# Fitting a small β-sheet to an OmpA family protein

How does a small protein grip a surface that mixes greasy side chains with polar groups? Burying the greasy parts is favorable, but every polar group covered along the way gives up water and needs a new partner. That is the problem posed by this site, a patch of helices and loops on an OmpA family protein from Xanthomonadaceae.

Target sequence: MLPVNGWLGGDGVVSASAVSAAHAPASTVDDRLAKVYFDVGSAVVPADASTRLSAVLGRLHTDPASRASVSGFHDRSGDAAFNQELSKQRAQAIAQWLLVNGVSEDRIALEKPVETTGDGDPMEARRVEVQVR

Starting binder, 74 residues: SRLEEFLEIIRNLKGPGILKVRRIRDRLIVMLEGEEKIHNLSLTVKNEKEVERYKRIFEKAVKENGNVKIRFDL

This is the structural model for those sequences.
């Protein structure tokens, strides 16, 4: 239900998506993995990141021994060095989001960028994953 | 400067937003969560006077735009 105070109160609680659809089901209660998808060529964090990260953020707050691994993804298409740097910048932006939302710096690990196979949806090469361990 | 550009984003944000500012040792981690994008800024602070100076700067920018709320964790 409502998380505690200011973090969930982040004024933009997704009440319409979380409540009225007859308990819009939190059908996946996966609080150990989140994926945030970025626009082509951009490291600017999309606003839906707060929704996509809410469960892992809650886990990080309720389990103080847990840690976050943050990984950016890229494919082999185009300029490899540029793609790796972009994926790194994306991961850094998500790590900053965790920091501003109260996760201790020593609990966040920025992982090396991960290369995708390139066979799937191109959007998967524009994601950052947060994995709680 | 990065700060001046960020302040202009705050002042010109058309929809609702929340500005979150957290201090971690000698850094301020700053994020403006708007309806479409989340903008970020990181600042180095040398002492408590600089922290208070930035606090006043962000408070002023937010007051100049009624769409934005501010939260500090200093």
């Amino acid at each position: 239900m409502l998380p505690v105070n200011g973090w969930l109160g982040g004024d933009g609680v997704v009440s319409a998506s979380a409540v009225s659809a007859a308990h819009a089901p939190a059908s996946t209660v996966d609080d150990r993995l989140a994926k945030v998808y970025f626009d082509v060529g951009s490291a600017v964090v999309p606003a839906d990141a707060s929704t996509r990260l809410s469960a892992v953020l809650g886990r990080l707050h309720t389990d103080p021994a847990s840690r976050a691994s943050v990984s950016g993804f890229h494919d082999r298409s185009g300029d490899a060095a540029f793609n790796q740097e972009l994926s790194k910048q994306r991961a850094q932006a998500i790590a900053q989001w965790l920091l501003v939302n109260g996760v201790s710096e020593d609990r966040i690990a920025l992982e090396k960028p991960v290369e995708t196979t390139g066979d799937g949806d191109p959007m998967e090469a524009r994601r950052v994953e947060v994995q709680v361990r | 400067s990065r700060l001046e550009e960020f302040l202009e984003i705050i002042r010109n944000l058309k929809g609702p937003g929340i500005l979150k500012v957290r201090r971690i040792r000698d850094r301020l981690i700053v994020m403006l969560e708007g309806e479409e994008k989340i903008h970020n800024l990181s600042l180095t602070v040398k002492n408590e006077k600089e922290v208070e100076r930035y606090k006043r700067i962000f408070e002023k920018a937010v007051k100049e735009n009624g769409n934005v709320k501010i939260r500090f964790d200093l």

The structures and binding effects here are all computed, and only experiments could confirm them.

The binder presents three strands to the target. Strands 1 and 2 lie across the helix bearing target Q96, W97, L99 and V100, while strand 3 pairs its backbone with target V45. Each design edits the binder and is compared with the working design, the best one so far.

## Around strand 3

Problem 1. Binder K37, in the loop before strand 3, forms a salt bridge with target D39 and rests against target V44. Does K37→A compromise binding?

Solution. It doesn't; it strengthens predicted binding, and the edit is kept. A37 only grazes target V44, V45 and A47, and binder E36 loses its backbone hydrogen bond to A47. The lost contacts do not explain the gain, though an exposed salt bridge often earns little.

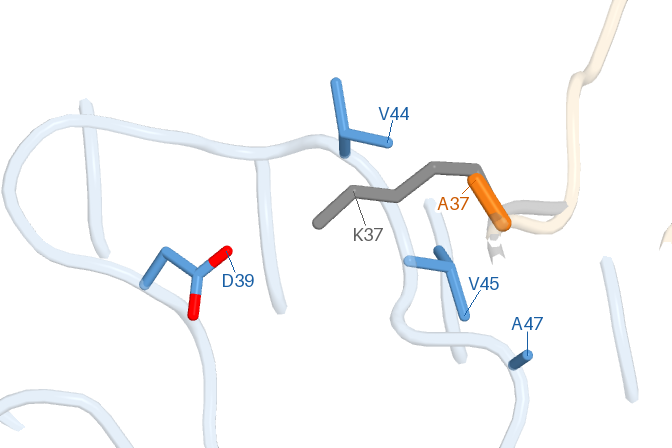
K37→A near target D39, V44, V45 and A47, with the old side chain gray, the new one orange and target residues blue. Throughout, dashed lines are the polar contacts of just the one model drawn; the text counts only contacts that most of the models share.

Problem 2. Binder S42, on strand 3, hardly reaches target Q96. Does S42→E bind more tightly or more loosely than the working design?

Solution. More tightly, by prediction, so E42 is carried forward. It hydrogen-bonds to Q96, probably because glutamate spans a gap that serine cannot.

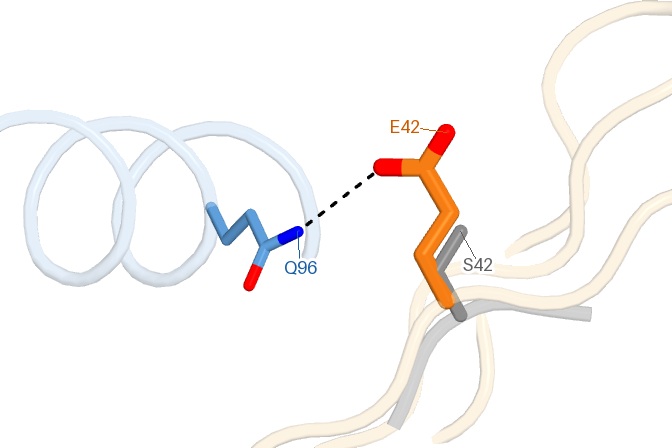
S42→E beside target Q96.

## The sheet against the helix

Problem 3. Binder K20, on strand 1, lies against target V100 and hydrogen-bonds to N101, while binder A37 skims target residues 44 to 47. Is there any binding benefit from K20→L with A37→E?

Solution. None; the pair is a large predicted liability. No reliable binding arrangement emerges. Leucine cannot hydrogen-bond to N101, and glutamate brings negative charge near target D39, but either edit could be responsible.

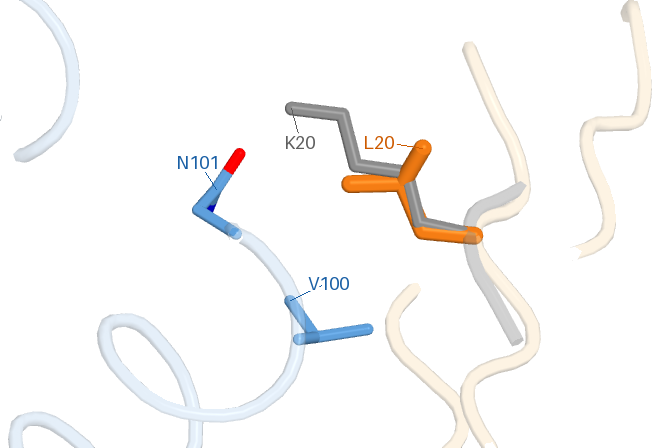
K20→L overlaid on the earlier pose, near target V100 and N101.

Problem 4. Binder M31, on strand 2, nestles against target Q96, W97 and V100. What does M31→A do to target engagement?

Solution. Engagement is probably far weaker, and the binder's placement becomes uncertain. Alanine presumably leaves a hollow over the helix that the present neighbors cannot fill.

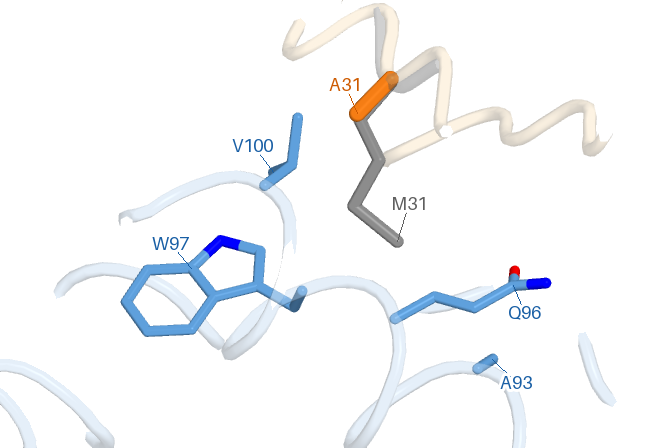
M31→A overlaid on the earlier pose, with target A93, Q96, W97 and V100.

Problem 5. Binder E33, on strand 2, hydrogen-bonds to target S50 and W97, and binder A37 lightly brushes the target loop around V44. Is binding impaired by E33→Q with A37→V?

Solution. No, predicted binding is preserved, and the working design stays. Q33 bonds to S50 and the backbone of target A47, and V37 meets V44. Binder E36 and I38 gain contact with A47, and I29 with V100, while K20 leaves V100 and I38 leaves W97. The gains and losses seem to cancel.

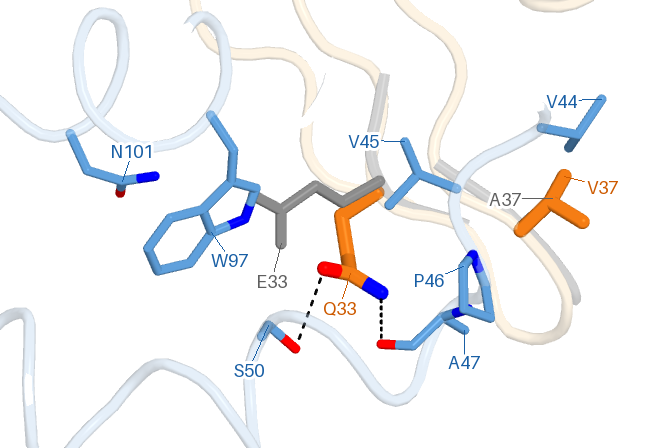
E33→Q and A37→V near target V44, A47, S50 and W97.

## The polar contacts around the patch

Problem 6. Binder R27, on strand 2, forms a salt bridge with target E105. Does R27→V compromise binding?

Solution. Yes, predicted binding is badly compromised. V27 finds no lasting partner and the binder shifts, with its R22 leaving target G102 and its I29 meeting V100. The charge pair likely helps hold the sheet in position.

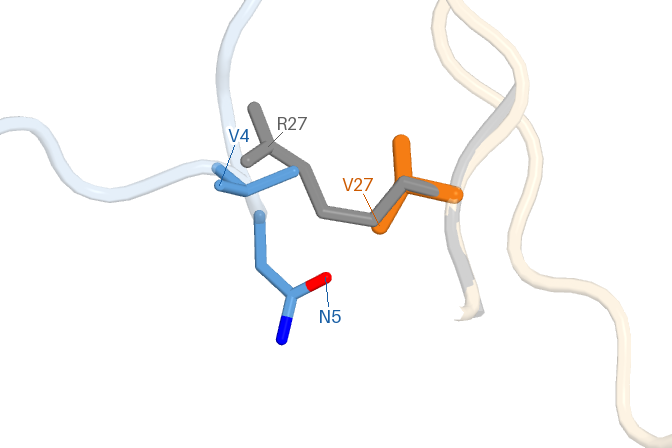
R27→V, with the old binder overlaid on the new pose and target V4 and N5 drawn.

Problem 7. Binder N40, on strand 3, hydrogen-bonds to target Q96. With N40→V, is the grip tighter or looser?

Solution. Neither; it is expected to bind about as well, and N40 stays. V40 leans on Q96 and binder I29 meets V100, but binder K20 loses its bond to N101, and R22 its hold on G102 and V103. Nonpolar contact appears to be a workable substitute at position 40.

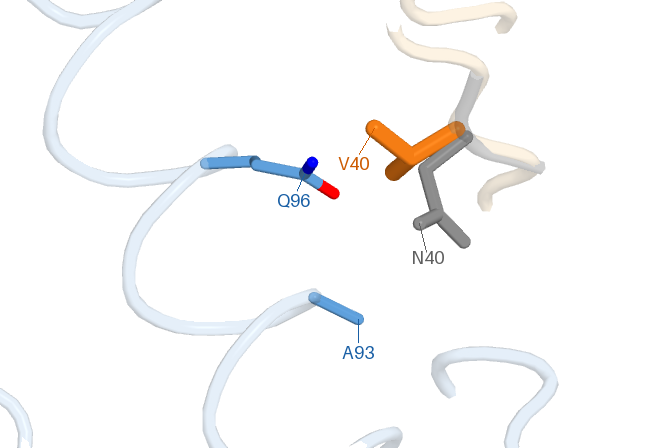
N40→V beside target A93 and Q96.

Problem 8. Binder R22, on strand 1, hydrogen-bonds to the backbone of target L99 and V103 and lies over V100 and G102. Binder E33 bonds to target S50 and W97. Is there any benefit from R22→Y with E33→Q?

Solution. None; predicted binding is far worse, with no dependable placement. Q33 was tolerated in design 5, so suspicion falls on Y22, though it is not tested alone. Arginine can donate hydrogen bonds to the backbone carbonyls exposed at a helix end, a role that a stiff tyrosine would struggle to copy.

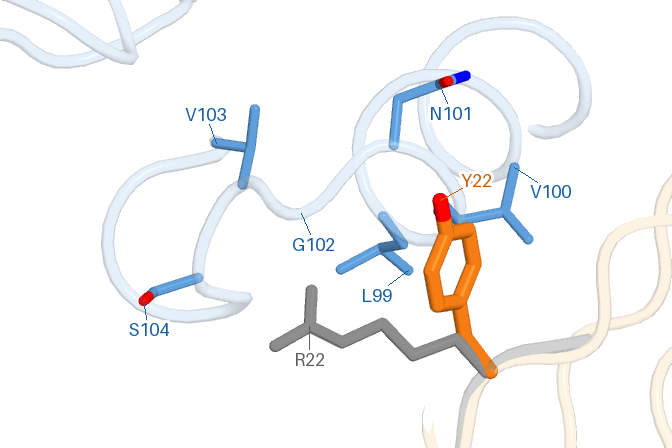
R22→Y overlaid on the earlier pose, with target L99 through S104.

Problem 9. Binder R25, in the loop between strands 1 and 2, forms a salt bridge with target E105. What consequence do you expect from R25→K?

Solution. Probably no change in engagement, and R25 stays. K25 makes no persistent target contact, which suggests that this bridge is dispensable while binder R27 remains.

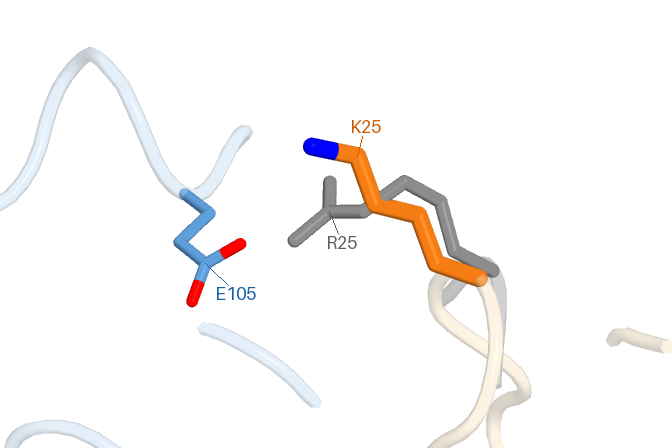
R25→K near target E105.

Problem 10. Binder K20 touches target V100 and hydrogen-bonds to N101. Is binding impaired by K20→R?

Solution. Yes, severely in the prediction. R20 keeps the same partners, but binder E33 loses its bond to W97 and R22 leaves G102. Meanwhile binder I29 meets V100 and N40 bonds to the backbone of A93. The broader arginine tip may disturb how the sheet sits, although these contacts do not clearly explain so large a drop.

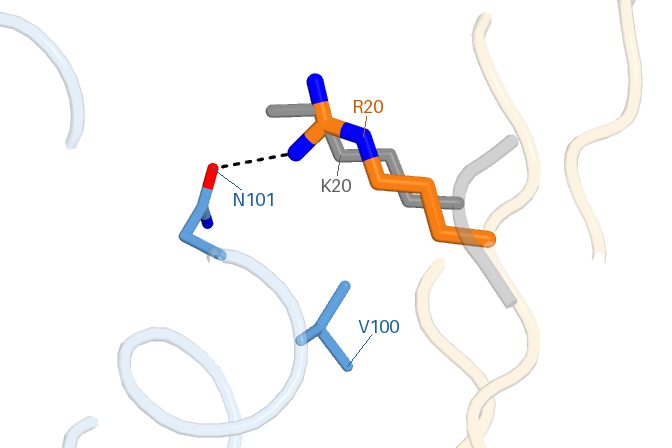
K20→R with target V100 and N101.

Problem 11. Binder E33 bonds to target S50 and W97, and binder A37 sits lightly by target V44. Does E33→D with A37→M compromise binding?

Solution. Yes, predicted binding falls sharply, and no trustworthy complex emerges. Aspartate shortens the reach at position 33 and methionine adds bulk to the loop, but their effects cannot be separated.

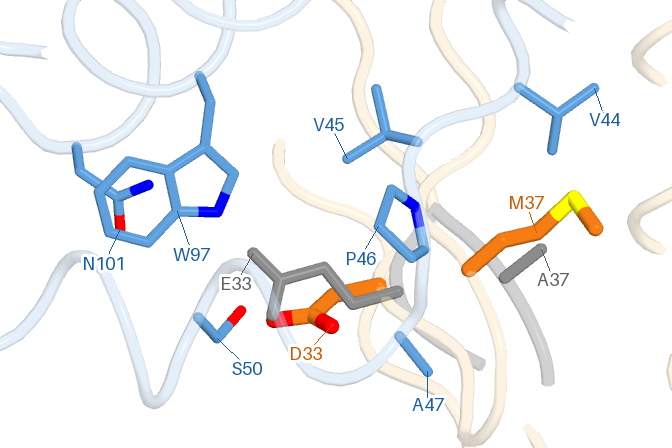
E33→D and A37→M overlaid on the earlier pose, near target V44, A47, S50 and W97.

## The W97 patch and its borders

Problem 12. Binder I38, on strand 3, pairs its backbone with target V45 and fits against V45 and W97. Binder N40 bonds to target Q96. Does I38→W with N40→L bind more tightly or more loosely?

Solution. Far more loosely, by prediction, and the binder has no well-defined position. Tryptophan may be too large for the space between V45 and W97, though L40 could also contribute.

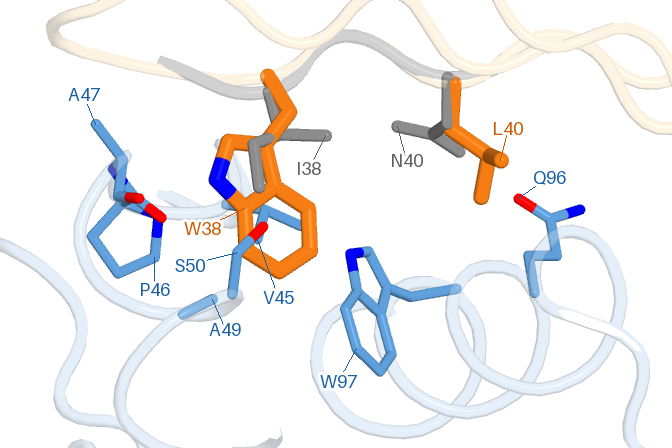
I38→W and N40→L overlaid on the earlier pose, near target V45, Q96 and W97.

Problem 13. Binder M31 covers target Q96, W97 and V100, while binder N40 bonds to Q96. Is there any benefit from M31→A with N40→I?

Solution. Yes, a predicted benefit, and both edits join the working design. I40 settles against target A93, Q96 and W97, and A31 touches V100. Binder I29 also meets V100 as K20 leaves it.

This design differs from design 4 only at position 40, so isoleucine rescues the alanine variant, apparently by covering the surface that methionine vacates. Whether I40 would help alongside M31 is untested.

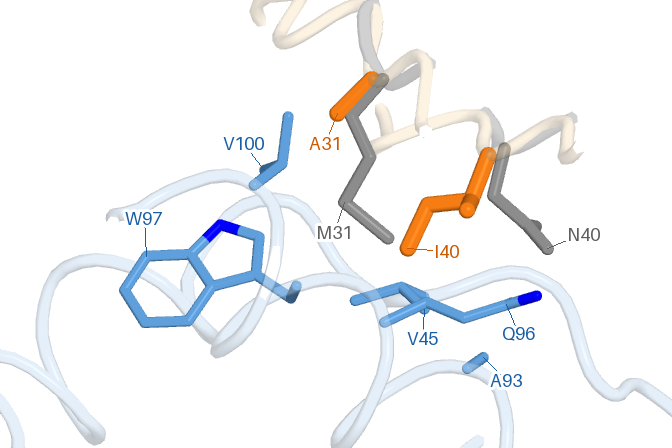
M31→A and N40→I with target A93, Q96, W97 and V100.

Problem 14. Binder R25 still pairs with target E105. What does R25→Y do to engagement?

Solution. Probably nothing much, and R25 stays. Y25 holds no steady contact with the target. Lysine and tyrosine both give up the bridge without evident cost, so this loop position seems permissive.

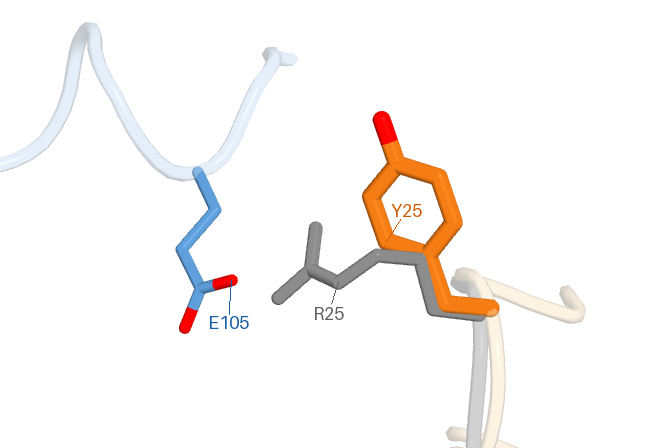
R25→Y near target E105.

Problem 15. Binder I40 lies against target A93, Q96 and W97, and binder E42 bonds to Q96. Is binding impaired by I40→Y with E42→S?

Solution. Yes, predicted binding is greatly impaired, and the placement is unreliable. Restoring serine undoes the helpful edit of design 2, and tyrosine may crowd the helix. How much each contributes is unknown.

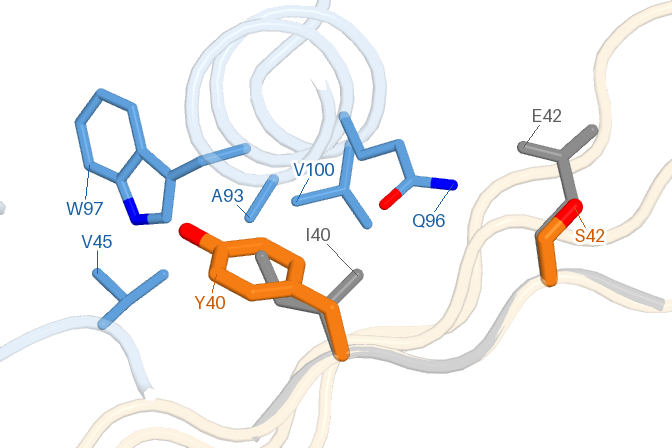
I40→Y and E42→S overlaid on the earlier pose, near target A93, Q96 and W97.

Problem 16. Binder E33 now bonds to target W97, and binder I38 touches W97 and V45 while pairing with the V45 backbone. Does E33→D with I38→V compromise binding?

Solution. Yes, heavily in the prediction. D33 keeps its bond and V38 keeps its hold on V45, but V38 no longer reaches W97. That gap may matter, yet design 5 lost the same contact without net harm. D33 also appeared in design 11, so neither edit can take sole blame.

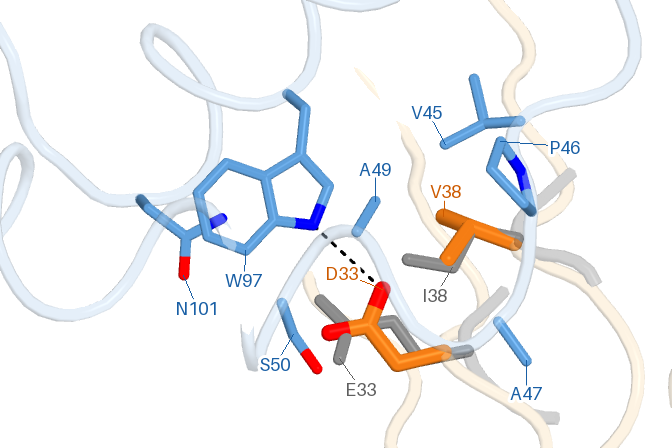
E33→D and I38→V near target V45, S50 and W97.

Problem 17. Binder R22 bonds to the backbone of target L99 and V103 and covers V100 and G102, while binder A37 skims the loop around target V44. Is the grip tighter or looser with R22→L and A37→P?

Solution. Looser, according to the prediction. L22 rests on L99 and V100 without hydrogen bonds, and P37 meets V44. Binder E33 gains packing against W97, while I40 leaves A93. Greasy contact probably fails to replace the arginine's bonds, although proline may also strain the loop.

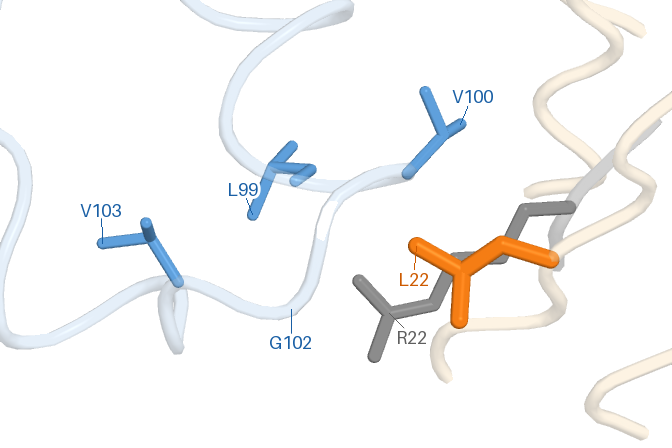
R22→L with target L99, V100, G102 and V103.

Problem 18. Binder I38 sits between target V45 and W97 and pairs with the V45 backbone. Is there any benefit from I38→F?

Solution. None; it is a large predicted liability. F38 keeps those contacts and adds target P46 and A47, but binder E33 loses its bond to W97 and I40 loses A93. The ring seems to wedge its neighbors away, so touching more of the target need not mean fitting it better.

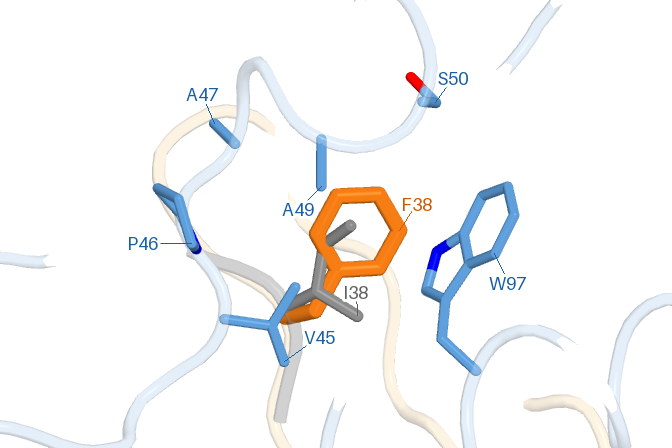
I38→F with target V45, P46, A47 and W97.

Problem 19. Binder E35, in the loop between strands 2 and 3, only grazes target A47. What consequence do you expect from E35→L?

Solution. Probably no change in engagement, and E35 stays. L35 also merely brushes A47, so it likely has little surface to bury.

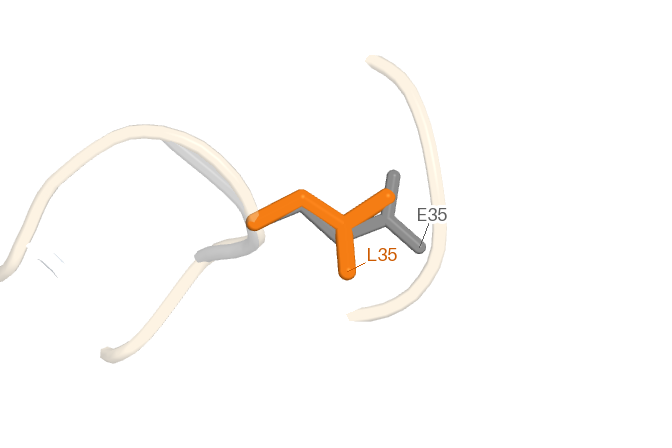
E35→L, with no target residue close enough to be drawn.

## What the target asks of a binder

The best design overall is design 13, carrying M31→A, K37→A, N40→I and S42→E. It is predicted to bind far better than the starting binder, with a confidently modelled interface.

Final sequence: SRLEEFLEIIRNLKGPGILKVRRIRDRLIVALEGEEAIHILELTVKNEKEVERYKRIFEKAVKENGNVKIRFDL

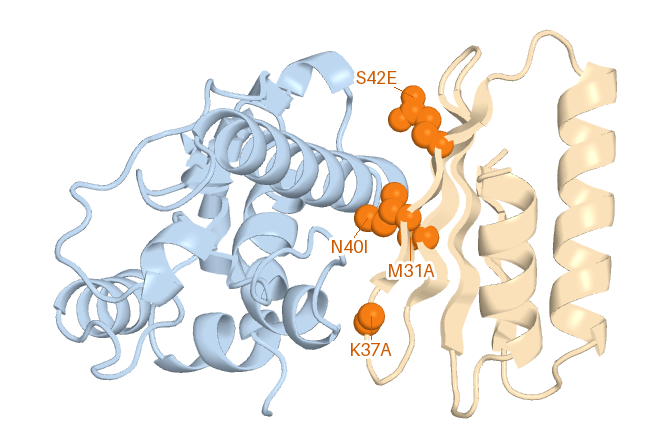
The final complex, with the target pale blue, the binder pale orange and side chains that differ from the start as orange spheres.

The predictions favor a snug aliphatic center over the target helix. Binder I24, I29, A31 and I40 together cover target A93, Q96, W97, L99 and V100, while binder I38 fits between target V45 and W97 and pairs with the V45 backbone. Positions 31 and 40 should be chosen together, since alanine at 31 works with isoleucine at 40 but not with asparagine.

Around that center, the predictions favor long polar side chains on the binder: K20 for target N101, R22 for the backbone at the helix end, R27 for E105, E33 for W97 and E42 for Q96. Alanine does better than lysine at binder position 37, while positions 25 and 35 tolerate the changes tried.

The clearest things to avoid are phenylalanine at 38, arginine at 20, valine at 27 and an unfilled hollow at 31. Replacing R22, shortening E33 to aspartate and placing an aromatic ring at 40 also look unfavorable, though that evidence comes only from paired edits.